# Designing a nanobody against a helix-turn-helix transcriptional regulator

The target is a helix-turn-helix transcriptional regulator from Alphaproteobacteria, possibly a single domain of it.

Target sequence: MELTQELCKAARGLKQWSVKELAEASGLSVDTLRSFESGRTKRLSVGNQNAAVTAFEAAGIEFIPENGGGAGVRFSERGVDGQ

Starting nanobody, numbered sequentially along the chain rather than by an antibody scheme: QVQLVESGGGLVQAGGSLRLSCAASGRTEDIYAMGWFRQAQGKEREFVATIRWRDDRTYYTNSVKGRFTISRDDATNTVYLQMNSLKPEDTAIYYCAALVPSRGLGSLGSRPTYYWGQGTQVTVSS

The predicted pose of the binder on its target:
């Protein structure tokens, strides 16, 4: 599953993270993430996609691939962040 | 907290191999993933490889697939990066990194934190 700019923005919205906070959690630079989310960079590299997804997953976010419907993002389970 | 000690960097000729090691200590039970990022002079730090602690799933950036292998030793909380077929483009400072989720009772809140090693230089001469 590809991490699109829309999925990335949606996941940040669920966590109420700024781009800076995602950068800190993912190890990516703020400029890389801003260029991606603004559309100046059409795609994160596979490695940078993995870094961003790993940060979100560690924070209790789950990405859903296409499976009869479009790709999405949600909280992974009740209580993951509230443990 | 988590402390990381990395080793194994150095100077090697193109086509050669190096193995990086990173031992984690402290509160290691909370680690979600460990791996490496690298930063070449004049470039932004980039993701290289990680291994997910729960199930050993590995992820690589495209430029190292087939050449680098990440692994870990559960008994010592150590991760390794075996770097084969090294190219001058692999020259960078390699940072060990551990991603630790926050386990607080915050309502919106845990933001996972990377803990970073000091970095080890890898230089690949042509």
């Amino acid at each position: 599953m590809e991490l699109t700019q829309e999925l990335c923005k949606a996941a940040r919205g669920l966590k109420q993270w700024s781009v800076k906070e995602l950068a800190e959690a993912s190890g990516l630079s703020v400029d890389t993430l801003r260029s991606f989310e603004s559309g100046r960079t059409k795609r994160l590299s596979v490695g940078n996609q993995n870094a961003a997804v790993t940060a979100f997953e560690a924070a209790g976010i789950e990405f859903i691939p296409e499976n009869g419907g479009g790709a999405g993002v949600r909280f992974s389970e009740r209580g993951v962040d509230g443990q | 907290q988590v402390q990381l000690v990395e080793s194994g960097g150095g100077l090697v000729q193109a086509g050669g191999s190096l193995r990086l090691s990173c031992a984690a200590s402290g509160r290691t039970e909370d680690i979600y993933a460990m791996g490496w990022f690298r930063q070449a002079q004049g470039k932004e730090r980039e993701f290289v490889a990680t291994i997910r602690w729960r199930d050993d799933r590995t992820y690589y950036t495209n430029s190292v697939k087939g050449r680098f292998t990440i692994s870990r030793d559960d008994a010592t909380n150590t991760v390794y990066l075996q770097m084969n077929s090294l190219k001058p483009e692999d020259t960078a400072i390699y940072y060990c990194a551990a991603l630790v989720p926050s386990r607080g009772l915050g309502s919106l809140g845990s933001r996972p934190t990377y803990y970073w090693g000091q970095g080890t230089q890898v230089t690949v001469s042509s």

Every structure and every effect on binding described here comes from computation, not from an experiment.

## Round 1: Ala33Pro

The starting nanobody is our reference, the design to beat. Its Ala33, in CDR1, just grazes the target's Thr54. If we introduce Ala33Pro, does predicted binding go down?

Yes, it drops, and we keep the reference. The variant has no confident pose, so there are no new contacts to read. Proline restricts the backbone and cannot donate a backbone hydrogen bond, which may disturb the base of this loop.

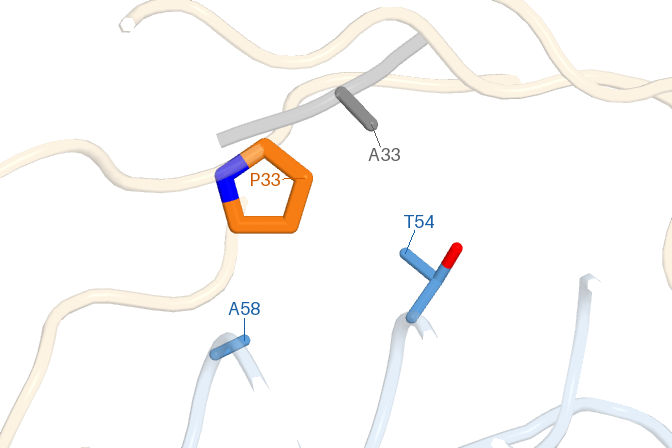
Ala33Pro beside the target's Thr54 and Ala58, with the old side chain gray, the new one orange and target residues blue. In every panel, a dashed line is a polar contact in that particular model; the text follows the consensus of the predictions, so the two can differ.

## Round 2: Gly106Arg + Tyr114Phe

Both positions lie in the nanobody's CDR3. Gly106 has no steady contact, while Tyr114 rests on the target's Ala25, Ser26 and Gly27. Is the double variant predicted to bind worse?

No, about equally, so the reference stays. Arg106 lies against the target's Asp81 and makes a backbone-to-backbone hydrogen bond with its Gln83, and Phe114 keeps the tyrosine's partners. The hydroxyl looks dispensable, although the two replacements could be offsetting each other.

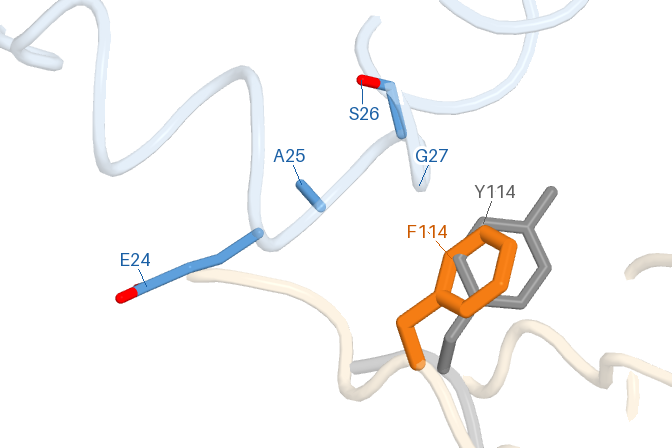
Tyr114Phe with the target's Glu24, Ala25, Ser26 and Gly27.

## Round 3: Pro112Glu

Pro112, in CDR3, nestles against the target's Trp17, Ala25, Ala58 and Ala59. Is Pro112Glu a stronger predicted binder than the reference?

No, weaker, and we discard it. No reliable pose emerges. A tryptophan and three alanines offer a carboxylate little in return for the water it would shed, and the loop probably also misses proline's rigidity.

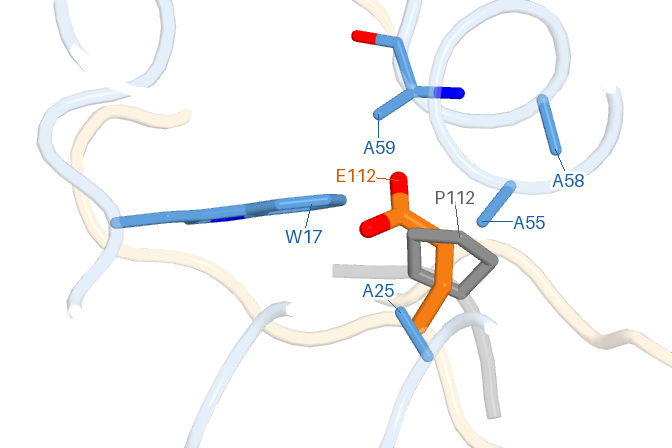
Pro112Glu amid the target's Trp17, Ala25, Ala55, Ala58 and Ala59.

## Round 4: Ser110Gly

Ser110, also in CDR3, only brushes the target's Lys15, Trp17 and Ala59. If we remove its side chain with Ser110Gly, does computed binding fall?

No, it holds steady, and the serine stays. Gly110 retains just a faint touch on the target's Ala59, which suggests that the serine's light contacts contribute little.

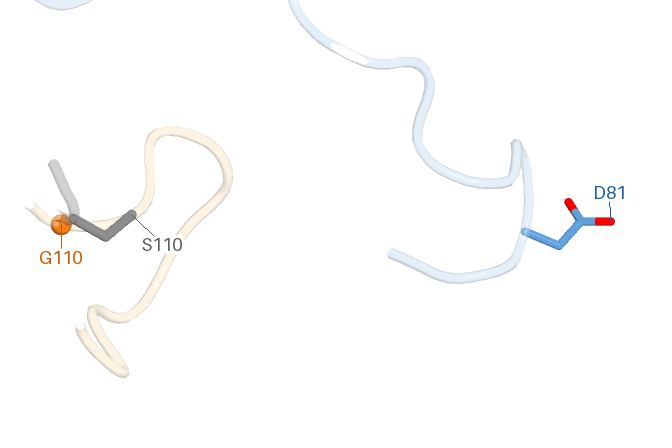
Ser110Gly with the target's Asp81.

## Round 5: Tyr59Leu

The nanobody's Tyr59, in CDR2, leans on Asn50 in a target helix. Do we expect Tyr59Leu to bind worse?

No, it is predicted to bind far better, and it becomes the reference. Leu59 still lies against Asn50, and the neighboring framework residue Tyr60 now hydrogen-bonds to that asparagine through its backbone. Farther off, the nanobody's Leu108 gains contact with the target's Phe75, while its Arg45 loses a hydrogen bond to the backbone of the target's Gly27. A plausible reading is that the smaller leucine lets this strand settle closer to the helix.

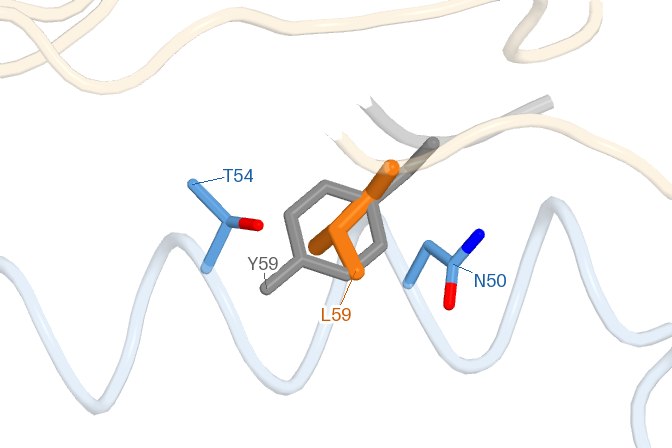
Tyr59Leu next to the target's Asn50 and Thr54.

## Round 6: Arg57Lys

In the new reference, Arg57 of CDR2 forms a salt bridge with the target's Glu57. Is Arg57Lys predicted to be the stronger binder?

No, equivalent, so we keep the arginine. Lys57 preserves the charge but finds no steady partner. The nanobody's Arg45 regains its hydrogen bond, and its Leu108 leaves the target's Phe75. This salt bridge appears expendable, perhaps because the nanobody's Arg52 also pairs with that glutamate.

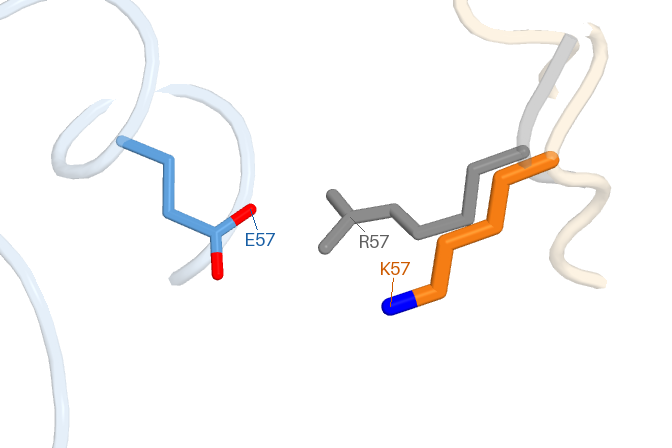
Arg57Lys near the target's Glu57.

## Round 7: Leu108Pro

Leu108, in CDR3, touches the target's Phe75 and makes a backbone hydrogen bond to its Lys15. If we put in Leu108Pro, does modelled binding go down?

No, it stays level, and the reference is unchanged. Pro108 gives up both interactions and lies against the target's Gln16 instead. This part of the loop seems able to trade one peripheral contact for another at little cost.

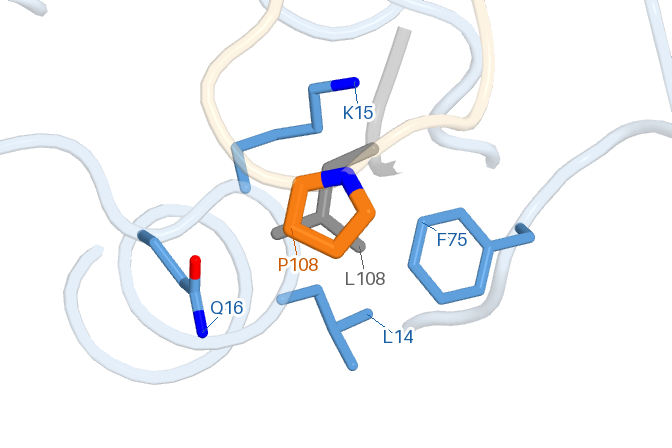
Leu108Pro with the target's Leu14, Lys15, Gln16 and Phe75.

## Round 8: Ser110Ala

The nanobody's Ser110 still skims the target's Lys15, Trp17 and Ala59. Is Ser110Ala going to bind worse in the prediction?

No, about equally, and it is not carried forward. Like glycine, alanine only grazes the target's Ala59. The serine hydroxyl apparently has no important job here.

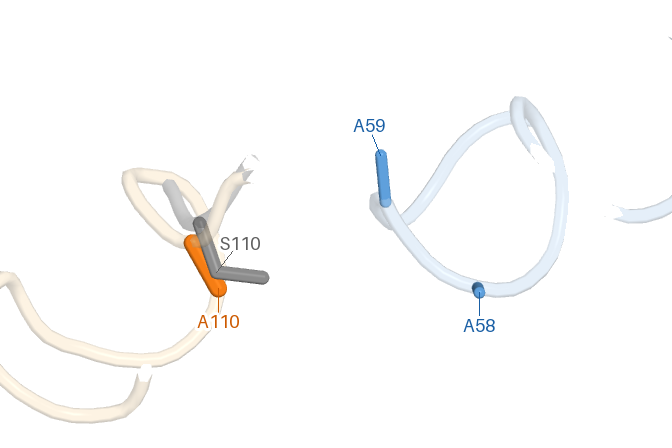
Ser110Ala near the target's Ala58 and Ala59.

## Round 9: Arg52Tyr

Arg52, in CDR2, makes the nanobody's other salt bridge to the target's Glu57. Is Arg52Tyr a stronger computed binder than the reference?

No, far weaker, so the arginine stays. Yet the new contacts look respectable: Tyr52 hydrogen-bonds to the target's Thr54 and Glu57 and presses against that threonine, and the nanobody's Arg45 recovers its hydrogen bond. The likely lesson is that a neutral hydroxyl cannot stand in for a well-placed positive charge. Two arginines sharing one glutamate need not matter equally.

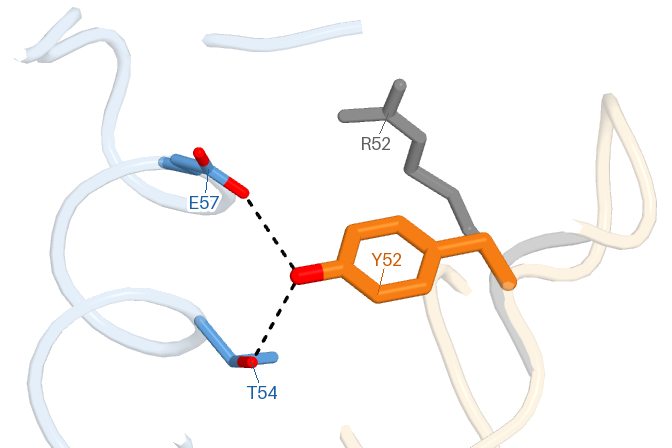
Arg52Tyr facing the target's Thr54 and Glu57.

## Round 10: Ser107Met

Ser107, in CDR3, makes no lasting contact with the target. If we lengthen it with Ser107Met, does predicted binding drop?

No, it holds, and we stay with the reference. Met107 finds no steady partner either, and the adjacent Leu108 loses the target's Phe75. A hydrophobic side chain presumably earns nothing without a surface to cover.

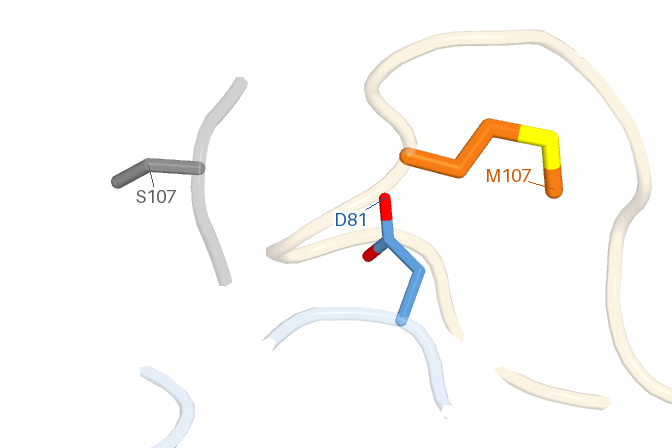
Ser107Met near the target's Asp81, with the old binder laid onto the new pose.

## Round 11: Pro101Val + Ser107Ala

In CDR3, Pro101 hardly reaches the target's Ala58, and Ser107 has no steady partner. Is this pair of replacements expected to bind worse?

No, the prediction is better, and both enter the reference. Val101 now sits properly against the target's Ala58, while Ala107 brushes its Lys15. The nanobody's Tyr32 loses contact with the target's Glu57, and its Arg111 stops packing against Trp17 and Glu21, though the salt bridge to Glu21 survives. A branched nonpolar side chain suits an alanine surface, but we cannot credit either replacement alone.

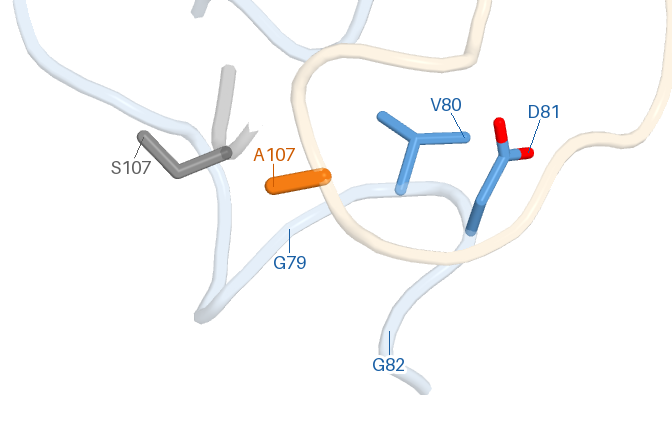
Ser107Ala beside the target's Gly79, Val80, Asp81 and Gly82, with the old binder laid onto the new pose.

## Round 12: Tyr32Asp + Pro112Ile

Tyr32 of CDR1 rests on the target's Ala58, and Pro112 of CDR3 meets its Trp17, Ala58 and Ala59. Is the double variant a stronger predicted binder than the reference?

No, far weaker, and we drop both replacements. The complex cannot be placed with confidence. Aspartate would bring negative charge near the target's Glu57, and isoleucine, although nonpolar, lacks proline's compact ring and backbone constraint. Either or both could be responsible.

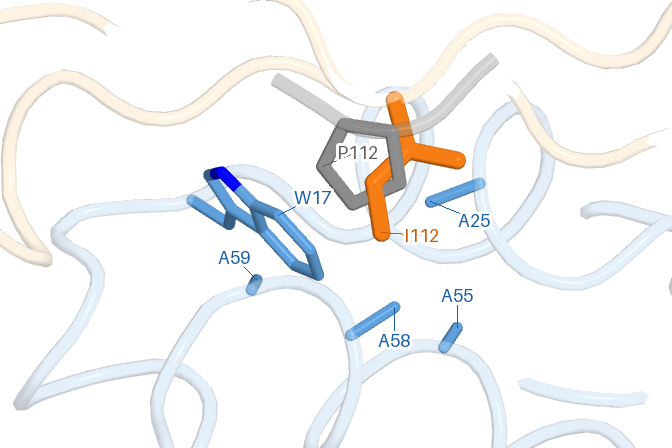
Pro112Ile among the target's Trp17, Ala25, Ala55, Ala58 and Ala59.

## Round 13: Tyr114Met

Tyr114, in CDR3, spreads across the target's Ala25, Ser26 and Gly27, where a helix gives way to a loop. If we introduce Tyr114Met, does computed binding go down?

No, it goes up, and this is our new reference. Met114 touches only the target's Ser26, while the nanobody's Tyr32 regains contact with the target's Glu57. A shorter contact list does not explain a gain. Perhaps flexible methionine fits this turn more easily than a rigid ring, whether tyrosine's or phenylalanine's.

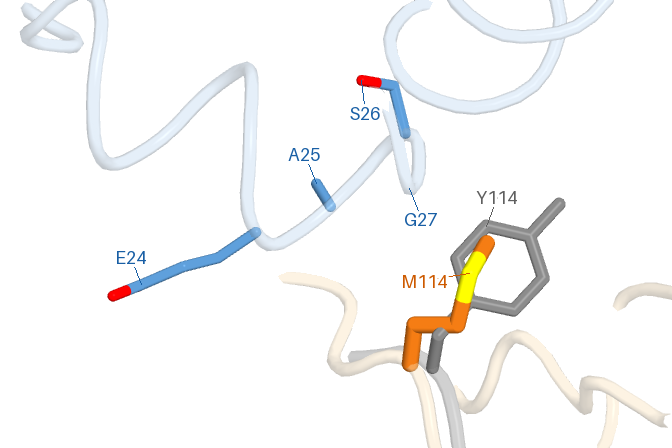
Tyr114Met against the target's Glu24, Ala25, Ser26 and Gly27.

## Round 14: Ser102Thr

Ser102 is a CDR3 residue without a steady target contact. Is Ser102Thr predicted to bind worse?

No, about equally, so the serine remains. Thr102 also stays clear of the target, probably leaving its extra methyl group with nothing to do. Elsewhere, the nanobody's Glu44 comes near the like-charged Asp31 of the target, with no evident net penalty.

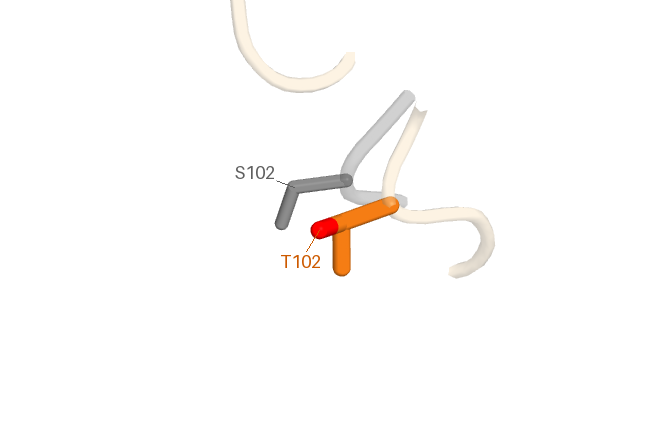
Ser102Thr, with no target residue close enough to be drawn.

## Round 15: Ser110Ala

In the current reference, Ser110 of CDR3 lightly touches the target's Lys15 and Ala59. In this setting, is Ser110Ala the stronger modelled binder?

No, equivalent, and the reference stands. Ala110 makes the same faint contacts. With serine, glycine and alanine all faring alike, this position seems indifferent among small residues.

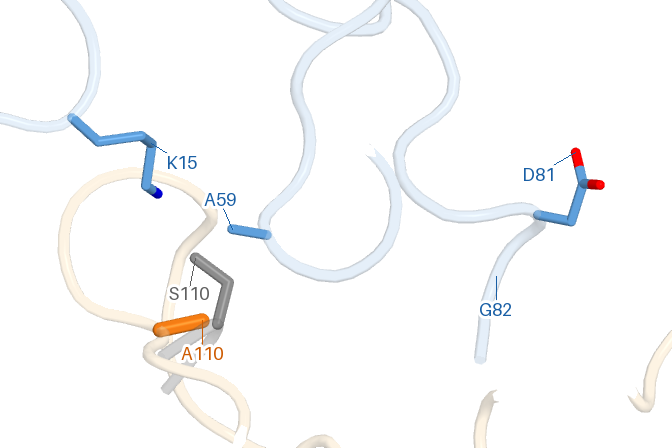
Ser110Ala with the target's Lys15, Ala59, Asp81 and Gly82.

## Round 16: Thr50Pro + Arg57Phe

In CDR2, Thr50 grazes the target's Thr54, and Arg57 pairs with the target's Glu57. If we make both replacements, does predicted binding go down?

Yes, it drops steeply, and neither is kept. Pro50 and Phe57 merely brush the target's Asn50, and the salt bridge is gone. The nanobody's Tyr60 loses its backbone hydrogen bond to Asn50, and its Phe37 and Asn62 lose the target's Ala51 and Val46, respectively. Its Leu59 picks up Val46, while its Glu44 approaches the target's Asp31.

Lysine lost the same salt bridge harmlessly, so that loss alone is an unlikely explanation. Proline may distort the strand, but we cannot separate its effect from phenylalanine's.

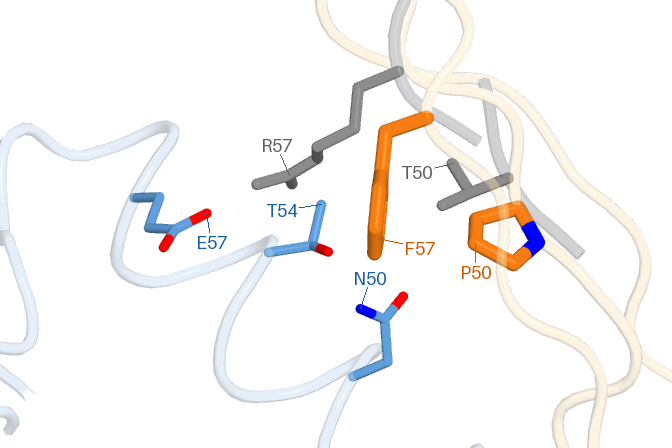
Thr50Pro + Arg57Phe with the target's Asn50, Thr54 and Glu57.

## Round 17: Pro112Ser

Pro112 of CDR3 still sits against the target's Trp17, Ala58 and Ala59. Is Pro112Ser expected to bind worse?

Yes, the prediction is worse, and the proline stays. Ser112 hydrogen-bonds to the backbone of the target's Ala55 and keeps Ala58, but loses Trp17 and Ala59. The nanobody's Arg57 also loses its salt bridge, while its Leu108 regains the target's Phe75. A new hydrogen bond apparently cannot repay the lost nonpolar fit and rigidity, and proline's shape would explain why no variant replacing it does as well.

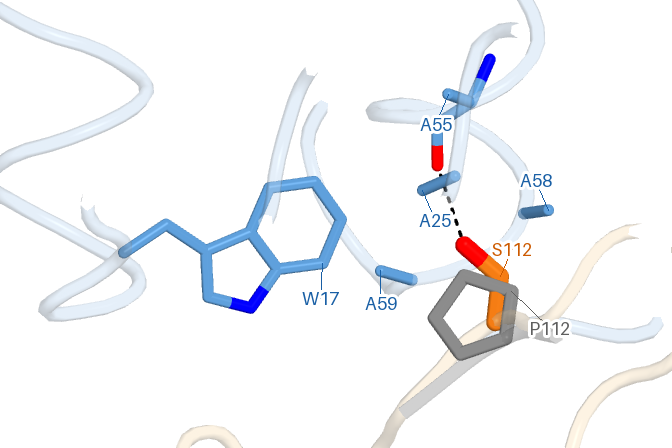
Pro112Ser amid the target's Trp17, Ala25, Ala55, Ala58 and Ala59.

## What this target wants from a binder

The best design is the reference from round 13, carrying Tyr59Leu + Pro101Val + Ser107Ala + Tyr114Met. It is predicted to bind far better than the start, with a confidently modelled interface.

Final nanobody sequence: QVQLVESGGGLVQAGGSLRLSCAASGRTEDIYAMGWFRQAQGKEREFVATIRWRDDRTLYTNSVKGRFTISRDDATNTVYLQMNSLKPEDTAIYYCAALVVSRGLGALGSRPTMYWGQGTQVTVSS

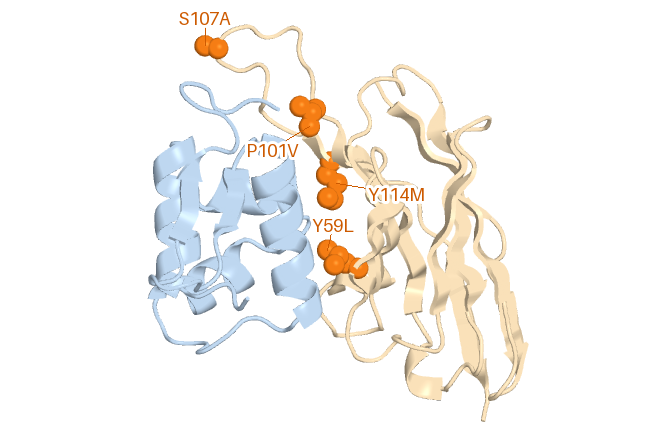
The whole final complex, with the target pale blue, the binder pale orange and side chains that differ from the start as orange spheres.

The predictions favor a binder that follows the target helix running from Val46 to Ala59. At the target's Asn50, they prefer leucine to tyrosine at binder position 59, accompanied by a backbone hydrogen bond from the binder's Tyr60. At the target's Glu57, they favor the positive charge of the binder's Arg52, with Arg57 in a less important role. Around the target's Ala58, they favor nonpolar packing from the binder's Tyr32, Leu99, Val101 and Pro112, the proline also reaching the target's Trp17. At the target's Ser26, methionine does better than tyrosine at binder position 114.

Other modelled contacts are never tested by replacement. The binder's Phe37, Phe47 and Trp116 cover small target residues such as Gly27, Gly47 and Ala51. Its Glu44 hydrogen-bonds to the target's Ser29 and Thr32, and its Arg111 pairs with the target's Glu21.

The predictions disfavor replacing the binder's Pro112, trading its Arg52 for tyrosine or putting proline at its position 33. The variants containing Tyr32Asp and Thr50Pro + Arg57Phe also fare badly, though the blame cannot be assigned to one replacement. Single replacements at binder positions 102, 107, 108 and 110 change little, and throughout, an added contact is no guarantee of better predicted binding.